# Side-chain replacements in a nanobody against a DNA-entry nuclease

The target was a DNA-entry nuclease from Bacillales.

Target sequence: MEVQYDMQGRMKYHPDYHPNHKKPYTTKELAYICKYYGFGKVKGIALSLGRTETTIRQLVNALRKNGTFEKYKAMRDE

Starting nanobody, numbered sequentially rather than by an antibody scheme: QVQLQESGGGLVQAGGSLRLSCAASGSTSSILGMGWYRQAPGKQREFVAISFDERLNYAGSVKGRFTISRDNAKNTVYLQMNSLEPEDTAVYYCNVDTLSRQYWGQGTQVTVSA

Co-folded model of the target and the binder:
């Protein structure tokens, strides 16, 4: 499969680059996403989790709509 | 806070292998991800591989040649680099992520000669 990019230069889904695509998120992944999302780090989050930037943004939008974003953002290191 | 100790770099001929290690100490119970980035002269630092919460990811350029593994009991991440090419020449940096901050090692030089 050839690597493709959208108009913003974000890599589209590719199985060799996004191995965790469509896998359920763990609580640690959700906390990590929500902690780092607001600092312009979506590309870094995507690399760390093996998922696309678009998927990360869509997840955050869903977490904000269902009211759980702040719960995950407030989780602490243990 | 977390302290990192990297080892395993060096000079190798193309087609050879090296194994990098990075041991974390200090507040290690907070560690979520351990991985590797690299930076060649005159280029931006680029992602190589990470182990995050039991899941792995690799840069496309190293997939199939490099293997990341992690020993949680020792808080140590390893990068087994096989079939090395001159284009793999770079300073390799250990990266450790917690919920509060990211930590970086001092870097270890890997040089692959033709």
């Amino acid at each position: 499969m050839e690597v493709q990019y959208d108009m913003q230069g974000r890599m589209k889904y590719h199985p060799d680059y996004h191995p965790n695509h469509k896998k359920p998120y763990t609580t640690k992944e959700l906390a990590y996403i929500c902690k780092y999302y607001g600092f312009g780090k979506v590309k870094g989050i995507a690399l760390s989790l093996g998922r696309t930037e678009t998927t990360i943004r869509q997840l955050v939008n869903a977490l904000r709509k269902n009211g759980t974003f702040e719960k995950y953002k407030a989780m602490r290191d243990e | 806070q977390v302290q990192l100790q990297e080892s395993g770099g060096g000079l190798v001929q193309a087609g050879g292998s090296l194994r990098l290690s990075c041991a974390a100490s200090g507040s290690t119970s907070s560690i979520l991800g351990m991985g590797w980035y690299r930076q060649a002269p005159g280029k931006q630092r680029e992602f190589v591989a990470i182990s995050f919460d039991e899941r792995l990811n690799y840069a496309g350029s190293v997939k199939g040649r490099f293997t990341i593994s992690r020993d949680n009991a020792k808080n140590t991440v390893y990068l087994q680099m096989n079939s090395l090419e001159p284009e793999d020449t770079a300073v390799y940096y250990c990266n450790v992520d917690t919920l509060s901050r990211q930590y970086w090692g001092q870097g270890t030089q890997v040089t692959v000669s033709a």

All structures and binding outcomes here were computed, and none was measured.

## Step 1: T98W

Binder T98, in CDR3, made a backbone hydrogen bond to target Y36. Versus the running best, the starting design, T98W was predicted to bind far worse. No reliable complex emerged, but a bulky, rigid indole may have disturbed the loop's fit.

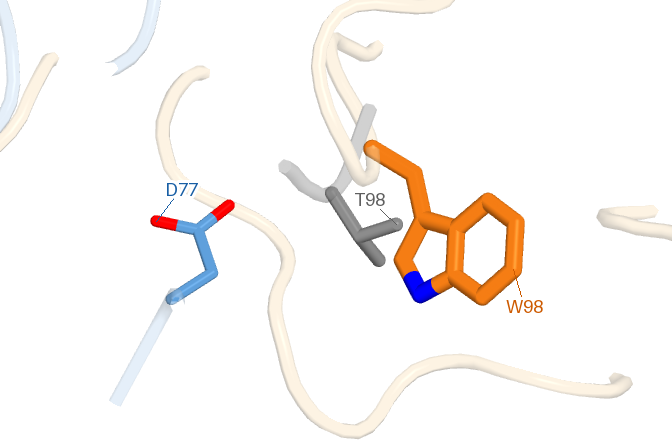
T98W near target D77, with the old side chain gray, the new one orange and target residues blue. Throughout, dashed lines are the polar contacts of just the one model drawn; some don't hold up in repeat predictions, and the text doesn't count them.

## Step 2: L99P

Binder L99, in CDR3, lay against target A31, Y32, K35, R76 and D77, and its backbone hydrogen-bonded to D77. With L99P, the binder was expected to grip the target far worse, and its placement was uncertain. Proline lacks both leucine's reach and a backbone NH, so it probably compromised packing and hydrogen bonding together.

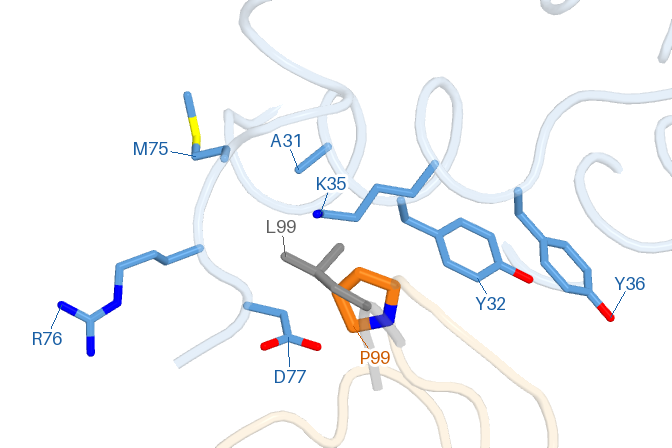
L99P among target A31, Y32, K35, R76 and D77.

## Step 3: D53G+L99I+S100F

Binder D53, in CDR2, hydrogen-bonded to target T26 and touched K28, while binder L99 and S100 both bonded to target D77. Under D53G+L99I+S100F, modelled binding was far worse, with no dependable structure. Lost polar side chains or a reshaped CDR3 could have been responsible, but the effects were not separable.

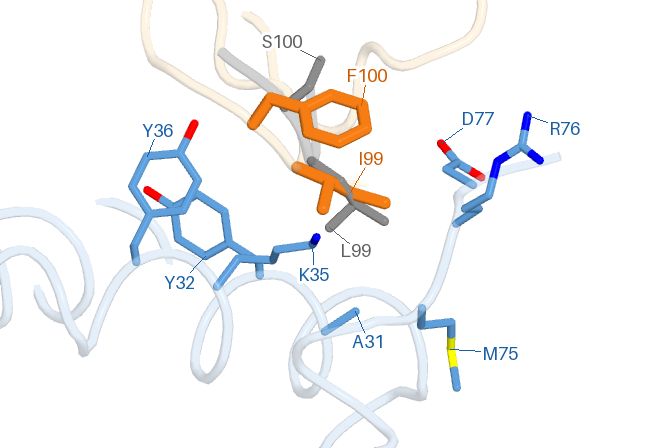
L99I+S100F with target Y32, K35, Y36 and D77.

## Step 4: F52L

The ring of binder F52, in CDR2, rested against target E29, Y32 and L49. Versus the running best, F52L was predicted to bind worse. Its contacts could not be assigned, but leucine, although hydrophobic, probably covered this patch less fully than a flat aromatic ring.

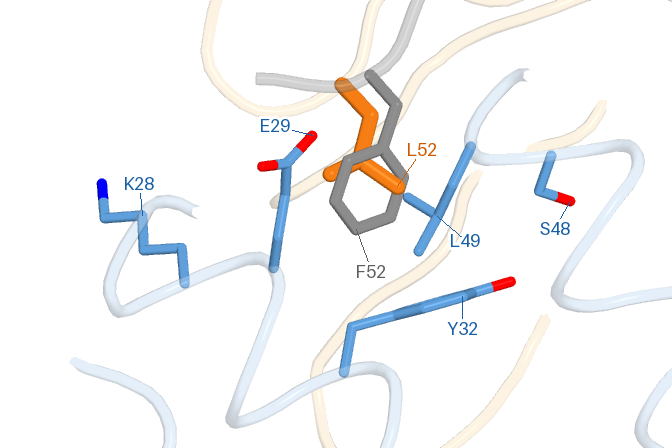
F52L beside target E29, Y32 and L49.

## Step 5: N57M

Binder N57, in CDR2, touched target P19 and G50 and hydrogen-bonded to the backbone of target L47. With N57M, the computed grip on the target was far worse. The model settled on no clear arrangement, and the longer methionine may have been hard to accommodate so close to the target backbone.

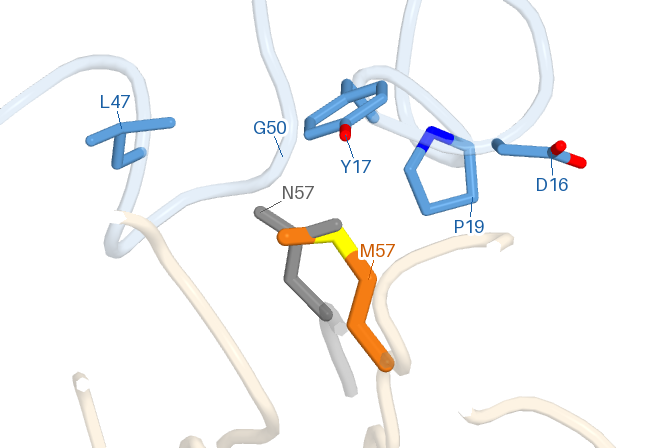
N57M near target P19, L47 and G50.

## Step 6: R55Q

Binder R55, in CDR2, formed a salt bridge with target E29. It also touched target N20 and K23, bonded to the P24 backbone and lay near the like-charged R51. Under R55Q, predicted binding was far worse, and the interface was unresolved. The shorter, neutral glutamine removed any repulsion, but losing the salt bridge likely mattered more.

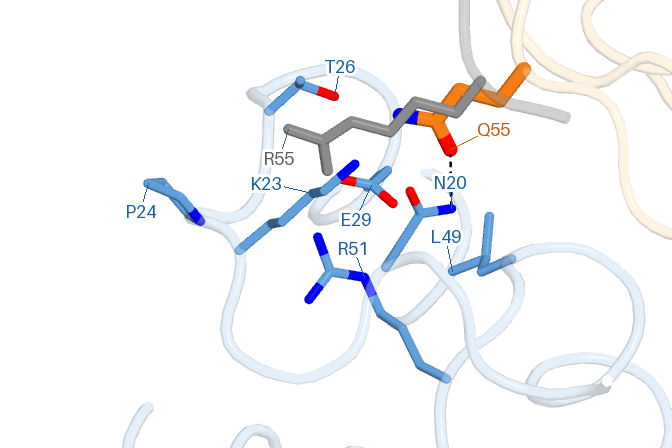
R55Q among target N20, K23, P24, E29 and R51.

## Step 7: S100G

Binder S100, in CDR3, hydrogen-bonded to target D77 through both backbone and side chain. Versus the running best, S100G was expected to bind worse and could not be placed reliably. Removing the hydroxyl probably cost a bond, and glycine may also have loosened the loop.

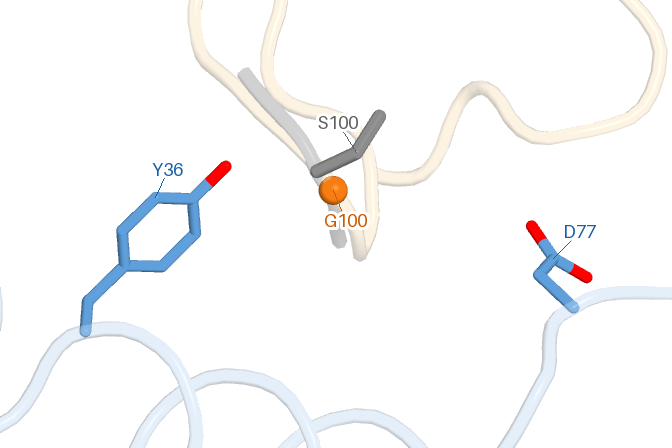
S100G with target Y36 and D77.

## Step 8: T98R

The running best was still the starting design, whose T98 engaged the target only through a backbone bond to Y36. With T98R, the binder was predicted to grip the target better, and it became the running best.

R98 kept that bond and lay against target D77, forming a salt bridge. Binder L99 gained a backbone bond to target Y36 and traded packing against D77 for M75. Binder Q102 gained a hydrogen bond to target Y32, while framework K63 lost one to target D16. Unlike tryptophan, arginine offered a flexible chain with a complementary charge, which likely explained the gain.

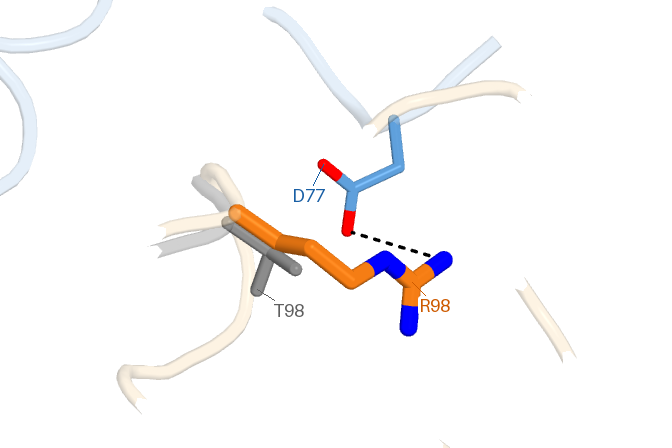
T98R beside target D77.

## Step 9: L56I

Binder L56, in CDR2, only grazed target P19 and N20. Under L56I, modelled binding was essentially unaffected, and the replacement was not kept. Isoleucine made the same marginal contacts, suggesting that a modest change of shape mattered little at this peripheral position.

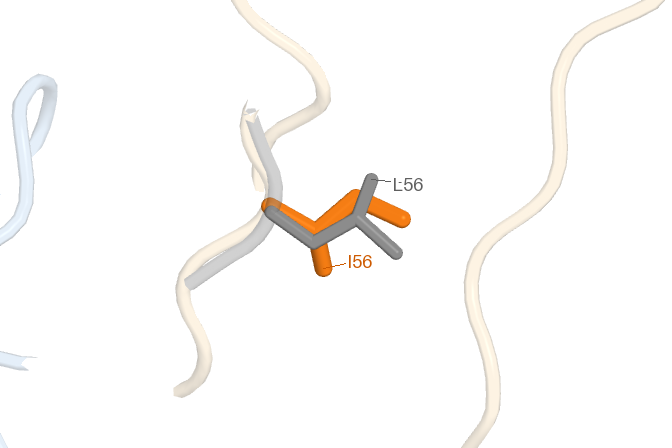
L56I, with no target residue close enough to be drawn.

## Step 10: R98H

Binder R98 held the salt bridge to target D77 and the backbone bond to Y36. Versus the running best, R98H was predicted to bind far worse and gave no trustworthy complex. Histidine is shorter and mostly uncharged, so it probably could not sustain the bridge. As with tryptophan, a rigid ring may also have fitted poorly.

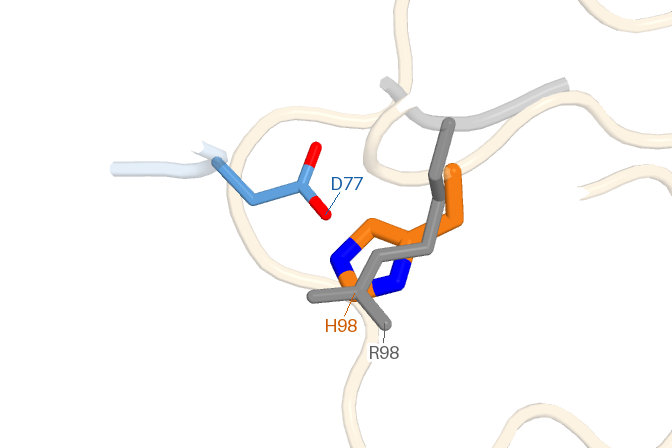
R98H laid onto the earlier design's pose, near target D77.

## Step 11: L99W

Binder L99 now nestled among target A31, Y32, K35, M75 and R76, with backbone bonds to Y36 and D77. With L99W, the expected grip on the target was far worse. The new contacts were undetermined, but a site that enclosed leucine plausibly had too little room for an indole.

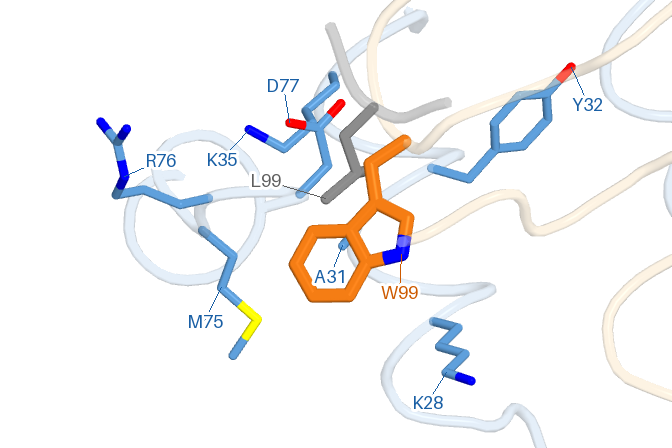
L99W among target A31, Y32, K35, M75 and R76.

## Step 12: R55E

Binder R55 still paired with target E29 while sitting close to target R51. Under R55E, computed binding was far worse, with no well-defined bound position. Charge reversal likely turned attraction to E29 into repulsion. Together with R55Q, this suggested that E29 mattered more here than the neighboring positive charge.

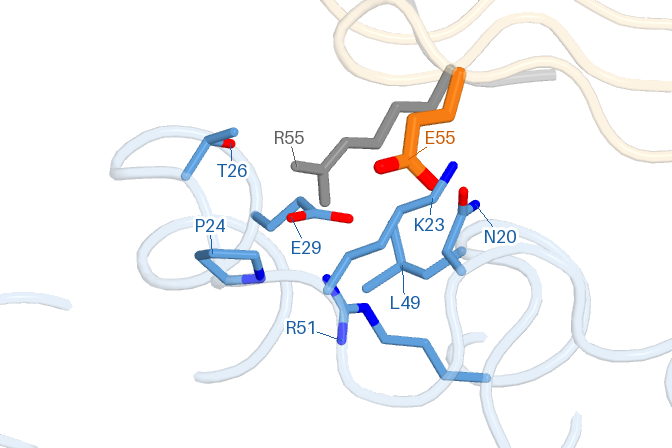
R55E laid onto the earlier design's pose, near target K23, P24, E29 and R51.

## Step 13: D53S

In the running best, binder D53 touched target T26 and K28, with a hydrogen bond to the first and a salt bridge to the second. Versus that design, D53S was predicted to bind far worse, and its geometry was uncertain. Serine can hydrogen-bond, but it probably lacked the reach and negative charge suited to this site.

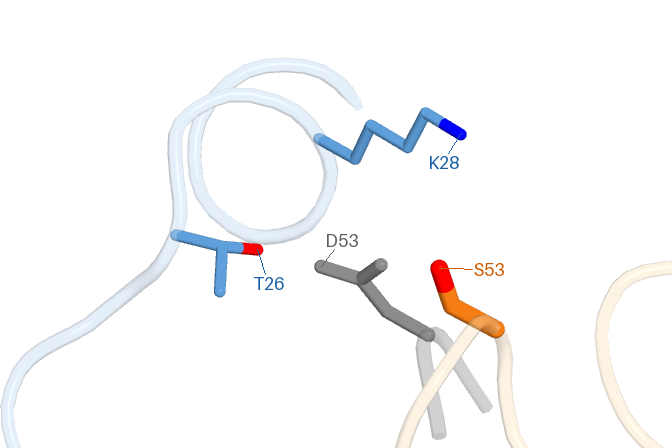
D53S beside target T26 and K28.

## Step 14: R55V+D97V+S100K

Binder R55 bridged to target E29, binder D97 in CDR3 touched and hydrogen-bonded to target Y32, and binder S100 bonded to target D77. With R55V+D97V+S100K, the modelled grip was far worse, and no credible interface formed. Earlier results at positions 55 and 100 made those replacements plausible causes, while the effect of D97V remained unknown.

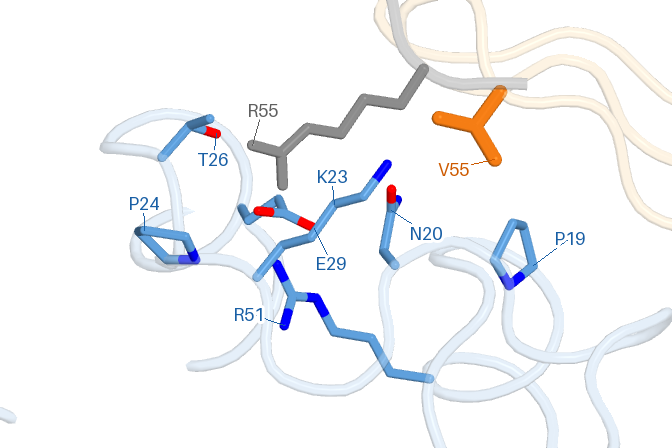
R55V among target N20, K23, P24, E29 and R51.

## Step 15: D97I

Binder D97, with its hydrogen bond and contact to target Y32, was next replaced alone. Under D97I, predicted binding was far better, and T98R+D97I became the running best.

I97 stayed against Y32 without the hydrogen bond. Binder Q102 exchanged its bond to target Y32 for a backbone bond to Y36, binder R55 added packing against target E29, and binder K63 regained its bond to target D16. Binder L32 lost contact with target Y32, and binder L99 lost its bond to target Y36. A nonpolar side chain probably suited the tyrosine ring better and avoided the cost of partly burying a charge, although the contacts alone did not explain so large a gain.

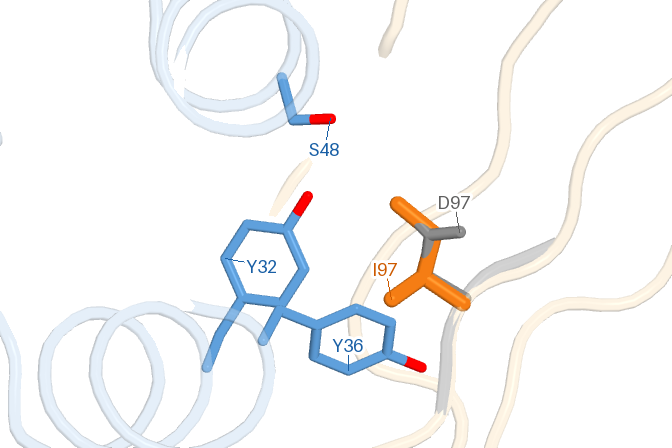
D97I with target Y32, Y36 and S48.

## Step 16: D53W

Binder D53 retained its hydrogen bond to target T26 and salt bridge with K28. Versus the running best, D53W was expected to bind far worse, and its contacts could not be established. Both a small and a large neutral residue had now fared poorly, pointing to a need for the carboxylate, though crowding may have contributed.

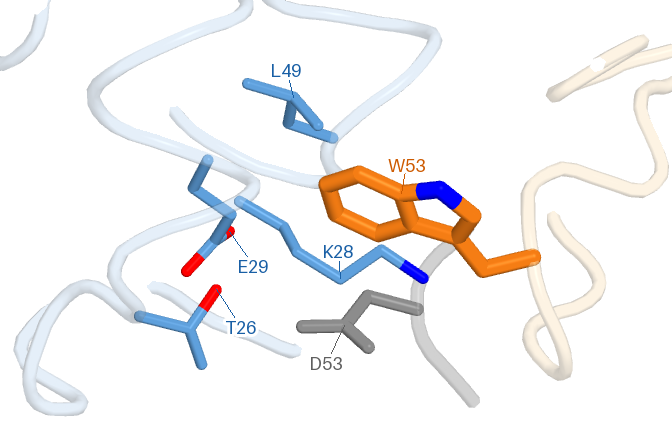
D53W near target T26, K28 and E29.

## Step 17: D53E+N57S+A59Y

In CDR2, binder D53 engaged target T26 and K28, binder N57 engaged target P19, L47 and G50, and binder A59 had no consistent partner. With D53E+N57S+A59Y, the binder was predicted to grip the target better, and all three replacements were carried forward.

Binder E53 bonded to target T26 and touched T26 and K28, but lost the salt bridge and approached the like-charged E29. Binder S57 kept only the contact with target P19, whereas binder Y59 reached target Y17. Binder K63 swapped its hydrogen bond to target D16 for a salt bridge. The new aromatic contact may have outweighed the losses, but no replacement was tested alone.

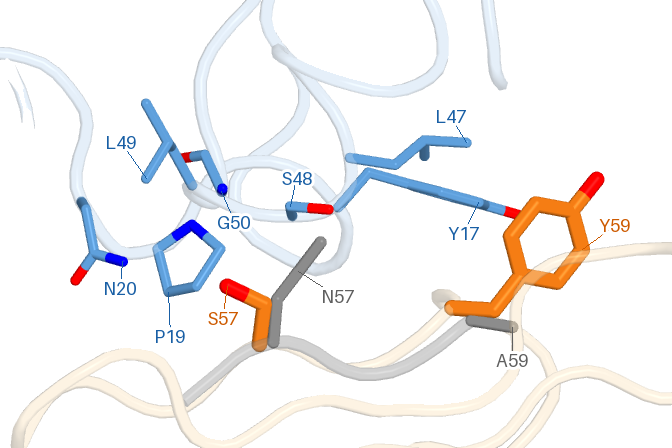
N57S+A59Y with target Y17, P19, L47 and G50.

## Step 18: F52I+Y59M+R101I

Binder F52 covered target E29, Y32 and L49, binder Y59 met target Y17, and binder R101 in CDR3 made a backbone bond to target Y36. Under F52I+Y59M+R101I, computed binding was far worse, without a reliable structure. Removing two aromatic rings possibly weakened packing, but this step could not apportion the loss.

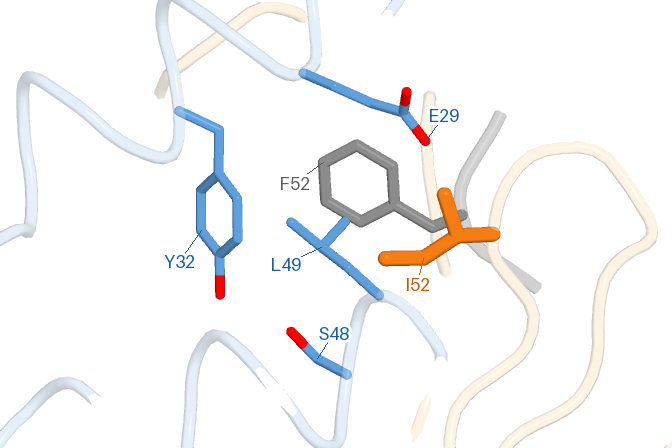
F52I near target E29, Y32, S48 and L49.

## Step 19: F52I

Binder F52, lying against target E29, Y32 and L49, was then replaced alone. Versus the running best, F52I was predicted to bind far worse, again with uncertain placement. It could therefore have accounted for the preceding loss. Both leucine and isoleucine fell short, suggesting that the ring's shape mattered beyond hydrophobicity.

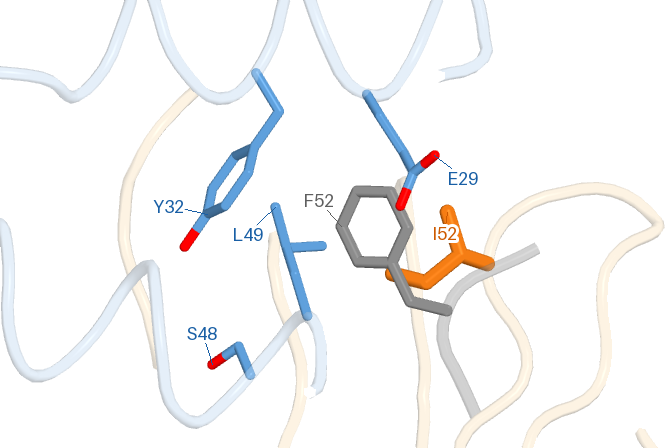
F52I beside target E29, Y32, S48 and L49.

## Final design: D53E+N57S+A59Y+D97I+T98R

The overall best design came from step 17. It had a confidently modelled interface and was predicted to bind far better than the starting nanobody.

Final sequence: QVQLQESGGGLVQAGGSLRLSCAASGSTSSILGMGWYRQAPGKQREFVAISFEERLSYYGSVKGRFTISRDNAKNTVYLQMNSLEPEDTAVYYCNVIRLSRQYWGQGTQVTVSA

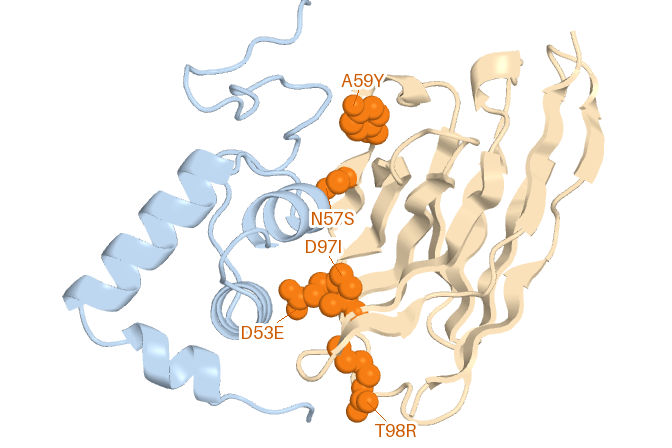
The whole final complex, with the target pale blue, the binder pale orange and side chains that differ from the start as orange spheres.

## What the predictions favored

CDR2 and CDR3 carried most of the interface. In CDR3, the predictions favored nonpolar isoleucine at 97 against target Y32 and flexible, positive arginine at 98 beside target D77. They also favored leucine at 99, fitted among target A31, Y32 and K35, and serine at 100 to bond with D77. Backbone bonds from this loop to target Y36 and D77 were present in every running best.

In CDR2, they favored phenylalanine at 52, an acidic residue at 53 near target T26 and K28, and arginine at 55 opposite target E29. A small polar residue at 57 and tyrosine at 59, facing target Y17, appeared suitable, though serine and tyrosine were supported only in combination with E53.

The predictions argued against rings at binder position 98, proline or tryptophan at 99, glycine at 100, aliphatic residues at 52, methionine at 57, neutral residues at 53, and removal or reversal of the positive charge at 55.